# Reading a nanobody interface on CbiX

A glutamine on a helix of the cobalamin biosynthesis protein CbiX is the landmark of this site, with the starting nanobody's framework and loops gathered around it. The target sequence may represent just one domain of CbiX. All structures and binding effects here come from calculation, and none is measured at the bench.

Target: MAGRALVLFAHGARDARWREPFDRLRERLAAQQPDVDTRLAFLELMAPDLPGTIADLAANGTQSITIVPVFFGQGGHLRRDLPALVAQCTQAHPALSIRCADAVGEDDAVLDAIAGYCVRQLG

Starting nanobody: EVQLVESGGGLVQPGGSLRLSCAASGSFFEVELMAWYRQAPGKGRELVAGIIGGDRIKYADSVKGRFTISRDNAKNTLYLQMNSLRPEDTAVYYCAFLLEGRGGSELEKYWGQGTLVTVSS

Here is the predicted structure of the unmutated complex.
Amino acid sequence: MAGRALVLFAHGARDARWREPFDRLRERLAAQQPDVDTRLAFLELMAPDLPGTIADLAANGTQSITIVPVFFGQGGHLRRDLPALVAQCTQAHPALSIRCADAVGEDDAVLDAIAGYCVRQLG
Amino acid sequence: EVQLVESGGGLVQPGGSLRLSCAASGSFFEVELMAWYRQAPGKGRELVAGIIGGDRIKYADSVKGRFTISRDNAKNTLYLQMNSLRPEDTAVYYCAFLLEGRGGSELEKYWGQGTLVTVSS
């Protein structure tokens, strides 16, 4: 057992219902990858944040963490804030293998799925 | 394809100085973390000094005032100037870079092979 975790990283919002699609995504991932500790963390306005999530995973014996930003586009704050957060966590946890993937909105297969959904709305 | 190569380690007497270098080669866009870690025999790897975002420098308490971290962006080289060396500084020193790939969201950490520093009387 490699002690692997996947952290879905989302922006966060004041309205608690905003997280519901991300909760559904996490549940789907957990079902598909039962041996992977799947977490949801937020940039702001919602708990938990990324540094806290990484620290908790480290304390629970996790060895490898993949961070997946669940964003369609990249805003200016996020473009600077996310790399700084990942660098902070990487510096603090040398025993962890931490990697941050491209945001989901950069992935062609994700775009294909979204386009398929859009086409289905045409009737 | 990214490689980090440390150099500058060796045997030195207490009170002496060494300068470590870490040269990065390969294809990457930006460096988000440049850091030195060390691992003494029987111990875990610990942070010695780090630079986040090119301007946020942190030192371990045990090396403050004695060690200076610096970088040369033109050569993608990280340095560690170690002065007033003590036997407890004996360790294998590793550099680590967190690199940003194409598109600006993909981040991956790379380690060097390590360079041995021995401080003995």

Residues are numbered sequentially along each chain, not by an antibody scheme. Each candidate changes the nanobody and is compared with the running best, initially the starting design.

Candidate 1. What follows from p.Leu33Val in CDR1 with p.Arg102Leu in CDR3? Prediction: a large loss. The nanobody's Leu33 rests against target Thr90 and Gln91, while its Arg102 has no lasting contact. The variant has no reliable placement on the target. Shorter valine may fall short of the helix, but the two changes cannot be separated.

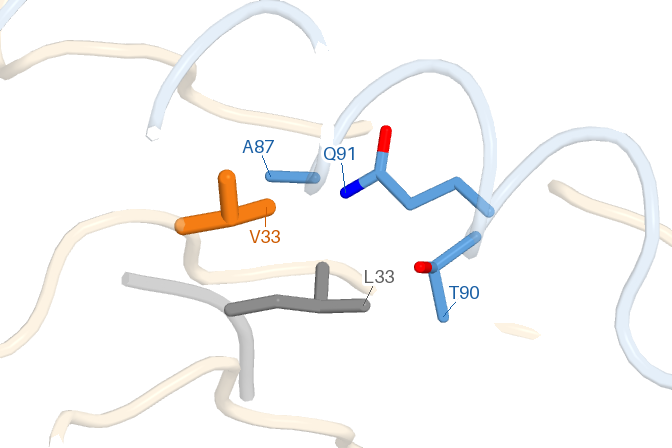
Position 33 with p.Leu33Val near target Ala87, Thr90 and Gln91, with the old side chain gray, the new one orange and target residues blue. Throughout, dashed lines are the polar contacts of just the one model drawn; the text goes by what most predictions agree on, which may be fewer bonds.

Candidate 2. How does p.Ile52Leu in CDR2 fare? Prediction: it is strongly disfavored by the calculation. Ile52 lies against target Ala87, Gln88 and Gln91, and with leucine the binding arrangement becomes uncertain. These side chains are equal in size, so isoleucine's branch near the backbone probably suits this helix surface.

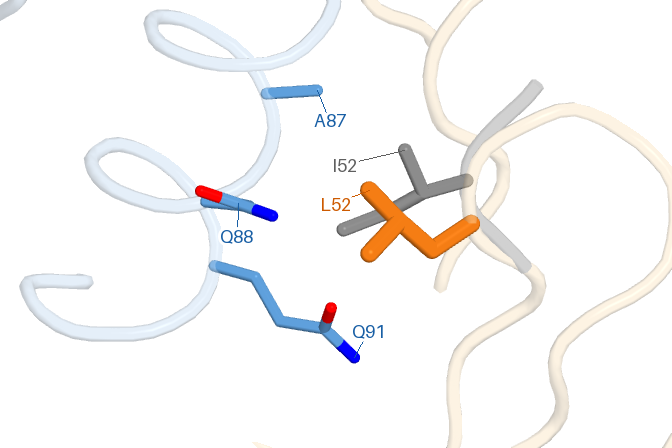
The p.Ile52Leu change beside target Ala87, Gln88 and Gln91.

Candidate 3. What do p.Leu98Ile and p.Gly104Leu do in CDR3? Prediction: the modelled interface deteriorates sharply. Leu98 covers target Val86 and Ala87, and Gly104 only grazes target Arg79. No dependable complex emerges. Altered branching could spoil the hydrophobic fit, or losing glycine could strain the loop.

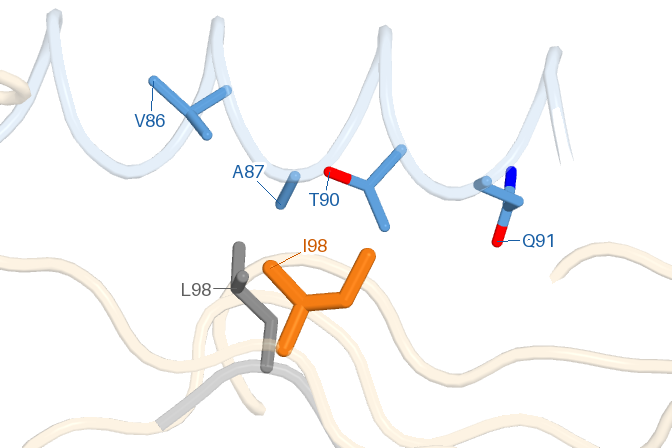
The p.Leu98Ile change, overlaid on the earlier design's pose, near target Val86, Ala87, Thr90 and Gln91.

Candidate 4. What about p.Arg56Ile in CDR2 with p.Leu98Pro? Prediction: the modelled interaction gets much weaker. Arg56 only brushes target Ala84, whereas Leu98 sits on target Val86 and Ala87. The variant finds no convincing position. Proline's shorter reach and rigid backbone make it a plausible cause, though it is not tested alone.

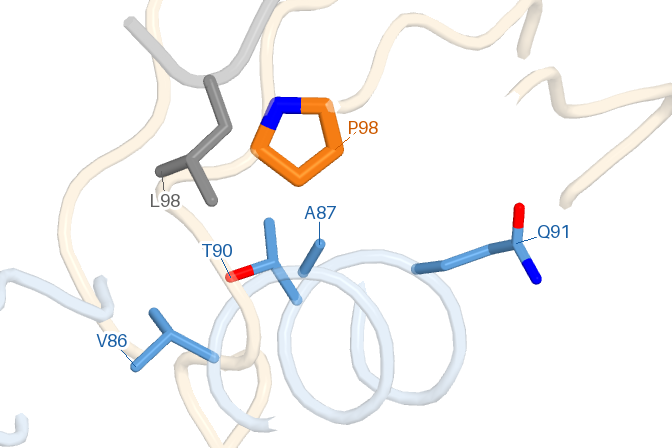
The p.Leu98Pro change, overlaid on the earlier design's pose, near target Val86, Ala87, Thr90 and Gln91.

Candidate 5. What happens with p.Ser105Leu in CDR3? Prediction: the modelled interface improves, and this becomes the running best. Ser105 touches and hydrogen-bonds to target Asp102. Leucine bonds to that residue through its backbone and also reaches target Pro69, Gln74, Leu78, Leu82 and Pro83. Covering this mostly nonpolar patch likely explains the gain.

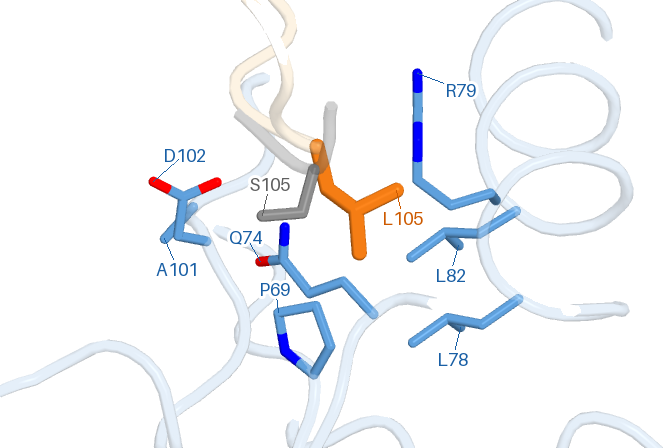
The p.Ser105Leu change among target Pro69, Gln74, Leu78, Arg79, Leu82, Ala101 and Asp102.

Candidate 6. How does the calculation treat p.Lys109Gln in CDR3? Prediction: a steep loss. Lys109 lies along target Thr90 and hydrogen-bonds to the backbone of target Pro94 and Leu96. With glutamine, the nanobody cannot be placed reliably. A shorter, neutral side chain may struggle to make those bonds.

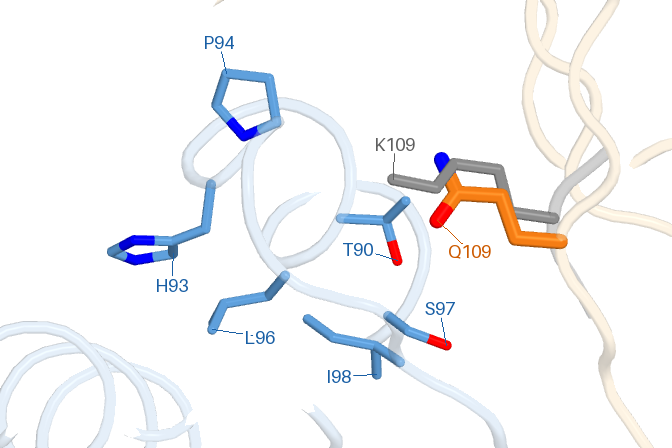
The p.Lys109Gln change near target Thr90, His93, Pro94, Leu96, Ser97 and Ile98.

Candidate 7. Where does p.Lys58Asn in CDR2 lead? Prediction: it is favored by the calculation, and Asn58 joins Leu105 in the running best. Both lysine and asparagine merely skim target Gln91, so the contacts do not explain the result.

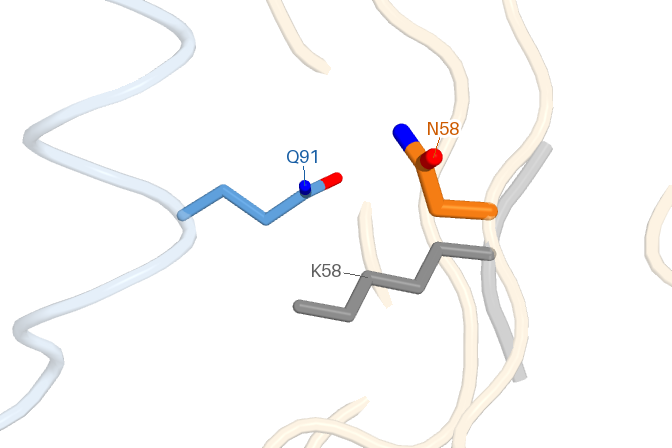
The p.Lys58Asn change beside target Gln91.

Candidate 8. What is the effect of p.Glu106Leu in CDR3? Prediction: the modelled interaction gets weaker. Glu106 makes a backbone hydrogen bond to target Asp102, with the two negative charges close together. Leucine keeps the bond and removes that charge pairing, and the nanobody's Glu108 gains a salt bridge with target Arg99. These seemingly helpful shifts leave the loss unexplained.

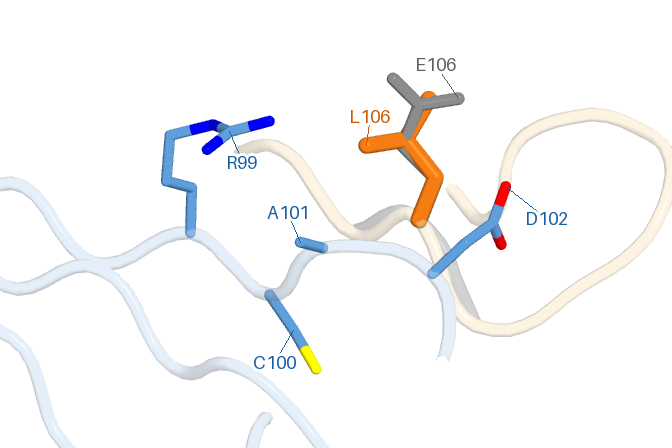
The p.Glu106Leu change near target Arg99, Cys100, Ala101 and Asp102.

Candidate 9. How do p.Gly104Ser and p.Leu107Arg fare together in CDR3? Prediction: the pair is heavily disfavored. Gly104 lightly touches target Gln74, Arg79 and Asp102. Leu107 nestles against target Pro83, Val86 and Cys100, pairing backbone to backbone with the cysteine. The variant's placement is unresolved. Arginine's charge probably suits this nonpolar spot poorly, although serine may contribute.

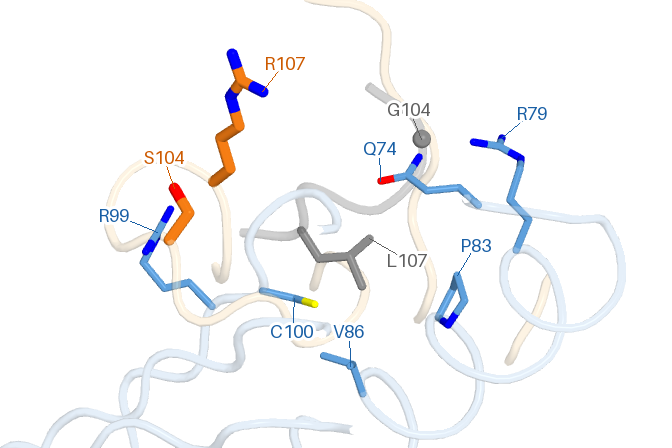
The p.Leu107Arg and p.Gly104Ser changes, overlaid on the earlier design's pose, near target Gln74, Arg79, Pro83, Val86, Arg99 and Cys100.

Candidate 10. What does p.Lys109Gln do now that Asn58 is present? Prediction: essentially no change, and the running best keeps lysine. Glutamine stays against target Thr90 but lacks the bonds to target Pro94 and Leu96. The nanobody's Tyr37 also loses hold of target Gln91, and its Trp111 leaves target Pro94. The contacts do not explain this tolerance, which cautions against calling lysine indispensable.

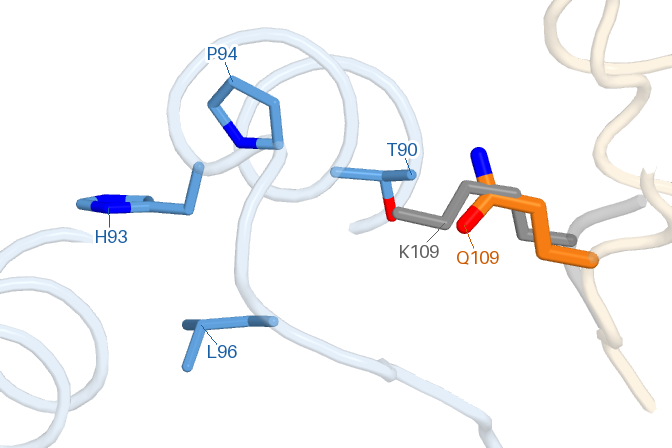
The p.Lys109Gln change near target Thr90, His93, Pro94 and Leu96.

Candidate 11. What comes of p.Leu107Ala? Prediction: predicted affinity decreases sharply. Leucine's contacts with target Pro83, Val86 and Cys100 give way to an uncertain complex. Alanine could in principle keep the backbone bond, so this single change points to the value of leucine's hydrophobic bulk, consistent with candidate 9.

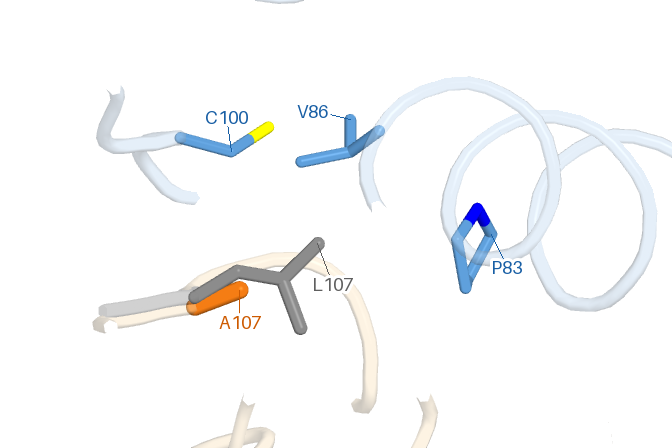
The p.Leu107Ala change beside target Pro83, Val86 and Cys100.

Candidate 12. What results from p.Glu32Gln in CDR1 with p.Ile52Leu? Prediction: the modelled interface deteriorates greatly. Gln32 rests on target Pro83 just as glutamate does. Leu52 keeps target Ala87 and Gln91 but loses isoleucine's contact with target Gln88. Since p.Ile52Leu alone is also disfavored, its shape is the likelier cause.

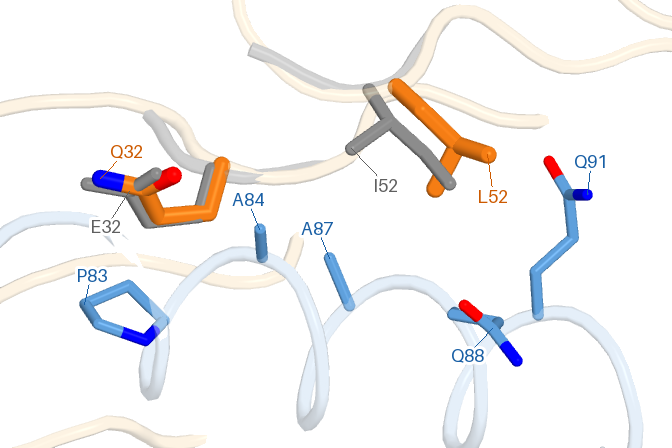
The p.Ile52Leu and p.Glu32Gln changes near target Pro83, Ala84, Ala87, Gln88 and Gln91.

Candidate 13. How does p.Gly50Ile in CDR2 turn out? Prediction: a large loss. Gly50 makes only glancing contact with target Gln91, and the isoleucine variant has no trustworthy arrangement. A branched side chain may crowd that glutamine or the nanobody residues surrounding it.

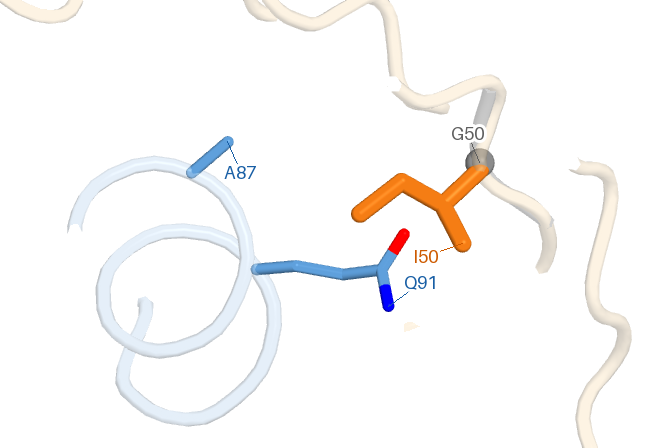
The p.Gly50Ile change, overlaid on the earlier design's pose, near target Ala87 and Gln91.

Candidate 14. What does p.Gly103Arg do in CDR3? Prediction: the modelled interaction holds roughly steady, and the change is not kept. Glycine brushes target Gln74 and Asp102, while arginine brushes only Asp102. No salt bridge forms, which suggests a position at the margin of the interface.

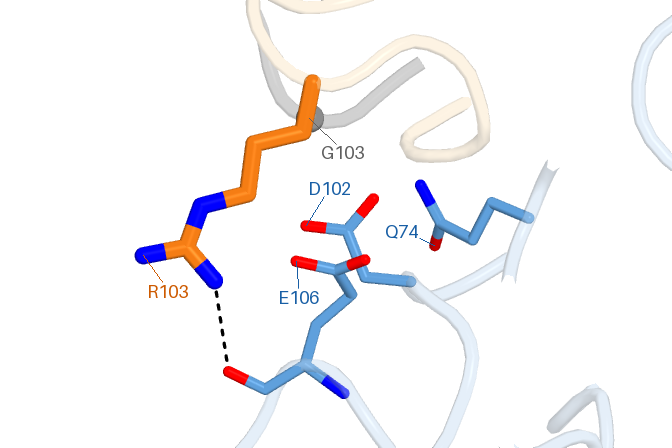
The p.Gly103Arg change near the target's Gln74, Asp102 and Glu106.

Candidate 15. What about p.Val31Ile in CDR1 with p.Glu106Arg? Prediction: predicted affinity decreases. Neither side chain at position 31 makes sustained contact with the target. Arg106 lies against target Asp102 and forms a salt bridge in place of glutamate's like-charge pairing, but the backbone hydrogen bond disappears. That trade may be unfavorable, though neither change is isolated.

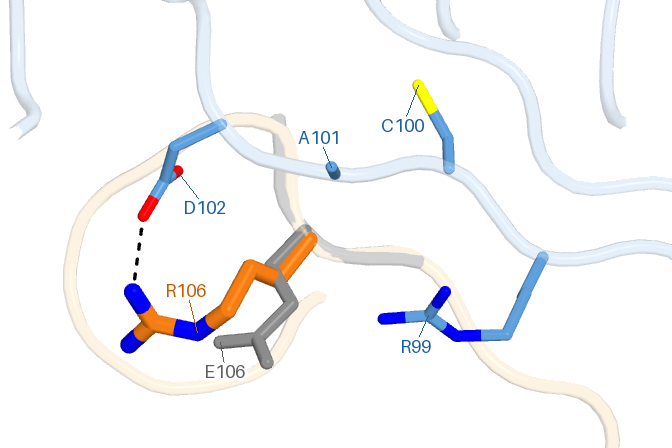
The p.Glu106Arg change near target Arg99, Cys100, Ala101 and Asp102.

Candidate 16. What follows from p.Glu100Arg and p.Glu106Thr in CDR3? Prediction: the modelled interaction gets stronger, and both changes enter the running best. Glu100 forms a salt bridge with target Arg79, whereas Arg100 sits near that like charge and leans on target Pro83. Thr106 gives up glutamate's backbone bond and charge repulsion with target Asp102 to settle against target Ala101. New packing may outweigh the lost bonds, but neither change can claim the credit alone.

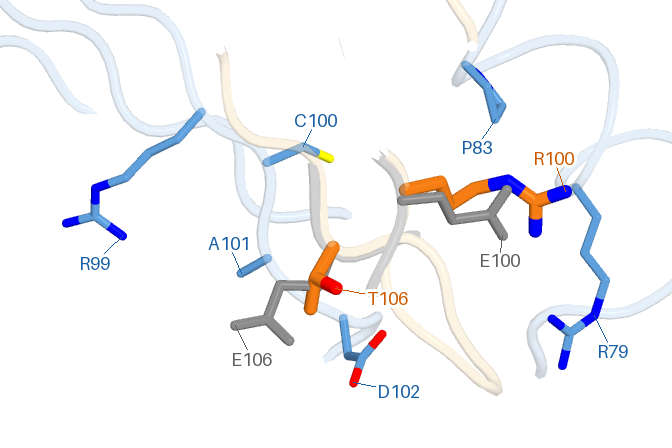
The p.Glu106Thr and p.Glu100Arg changes near target Arg79, Pro83, Arg99, Cys100, Ala101 and Asp102.

Candidate 16 is the best design overall, carrying p.Lys58Asn, p.Glu100Arg, p.Ser105Leu and p.Glu106Thr. It shows a large predicted gain over the start, with moderate confidence in its modelled interface.

Final nanobody: EVQLVESGGGLVQPGGSLRLSCAASGSFFEVELMAWYRQAPGKGRELVAGIIGGDRINYADSVKGRFTISRDNAKNTLYLQMNSLRPEDTAVYYCAFLLRGRGGLTLEKYWGQGTLVTVSS

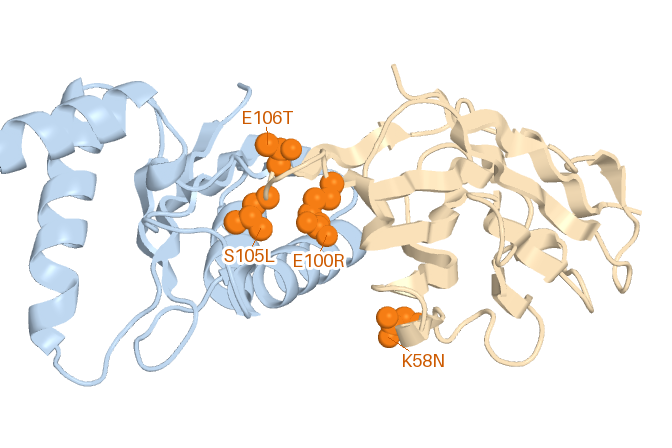
The final complex, with the target pale blue, the nanobody pale orange and side chains that differ from the start as orange spheres.

For this target, the predictions favor well-fitted hydrophobic side chains. Nanobody Leu105 covers the patch around target Pro69 and Leu78, and Leu107 sits on target Pro83, Val86 and Cys100, with both also making backbone hydrogen bonds. Along the helix bearing target Gln91, the predictions favor Ile52 and the small Gly50. Leu33 and Leu98 are reasonable to keep, though each is only changed alongside another position. Framework Tyr37, Leu47 and Trp111 supply untested contacts around target Gln91 and Pro94. Lys109 bonds to the target backbone, but its importance varies with the design.

The predictions also favor Asn58, for unclear reasons, and Arg100 with Thr106 as a pair. They argue against shrinking position 107, adding bulk at 50, or putting leucine at 52 or 106. Charge matching alone is a poor guide here, since a new salt bridge can accompany a predicted loss and a broken one a predicted gain.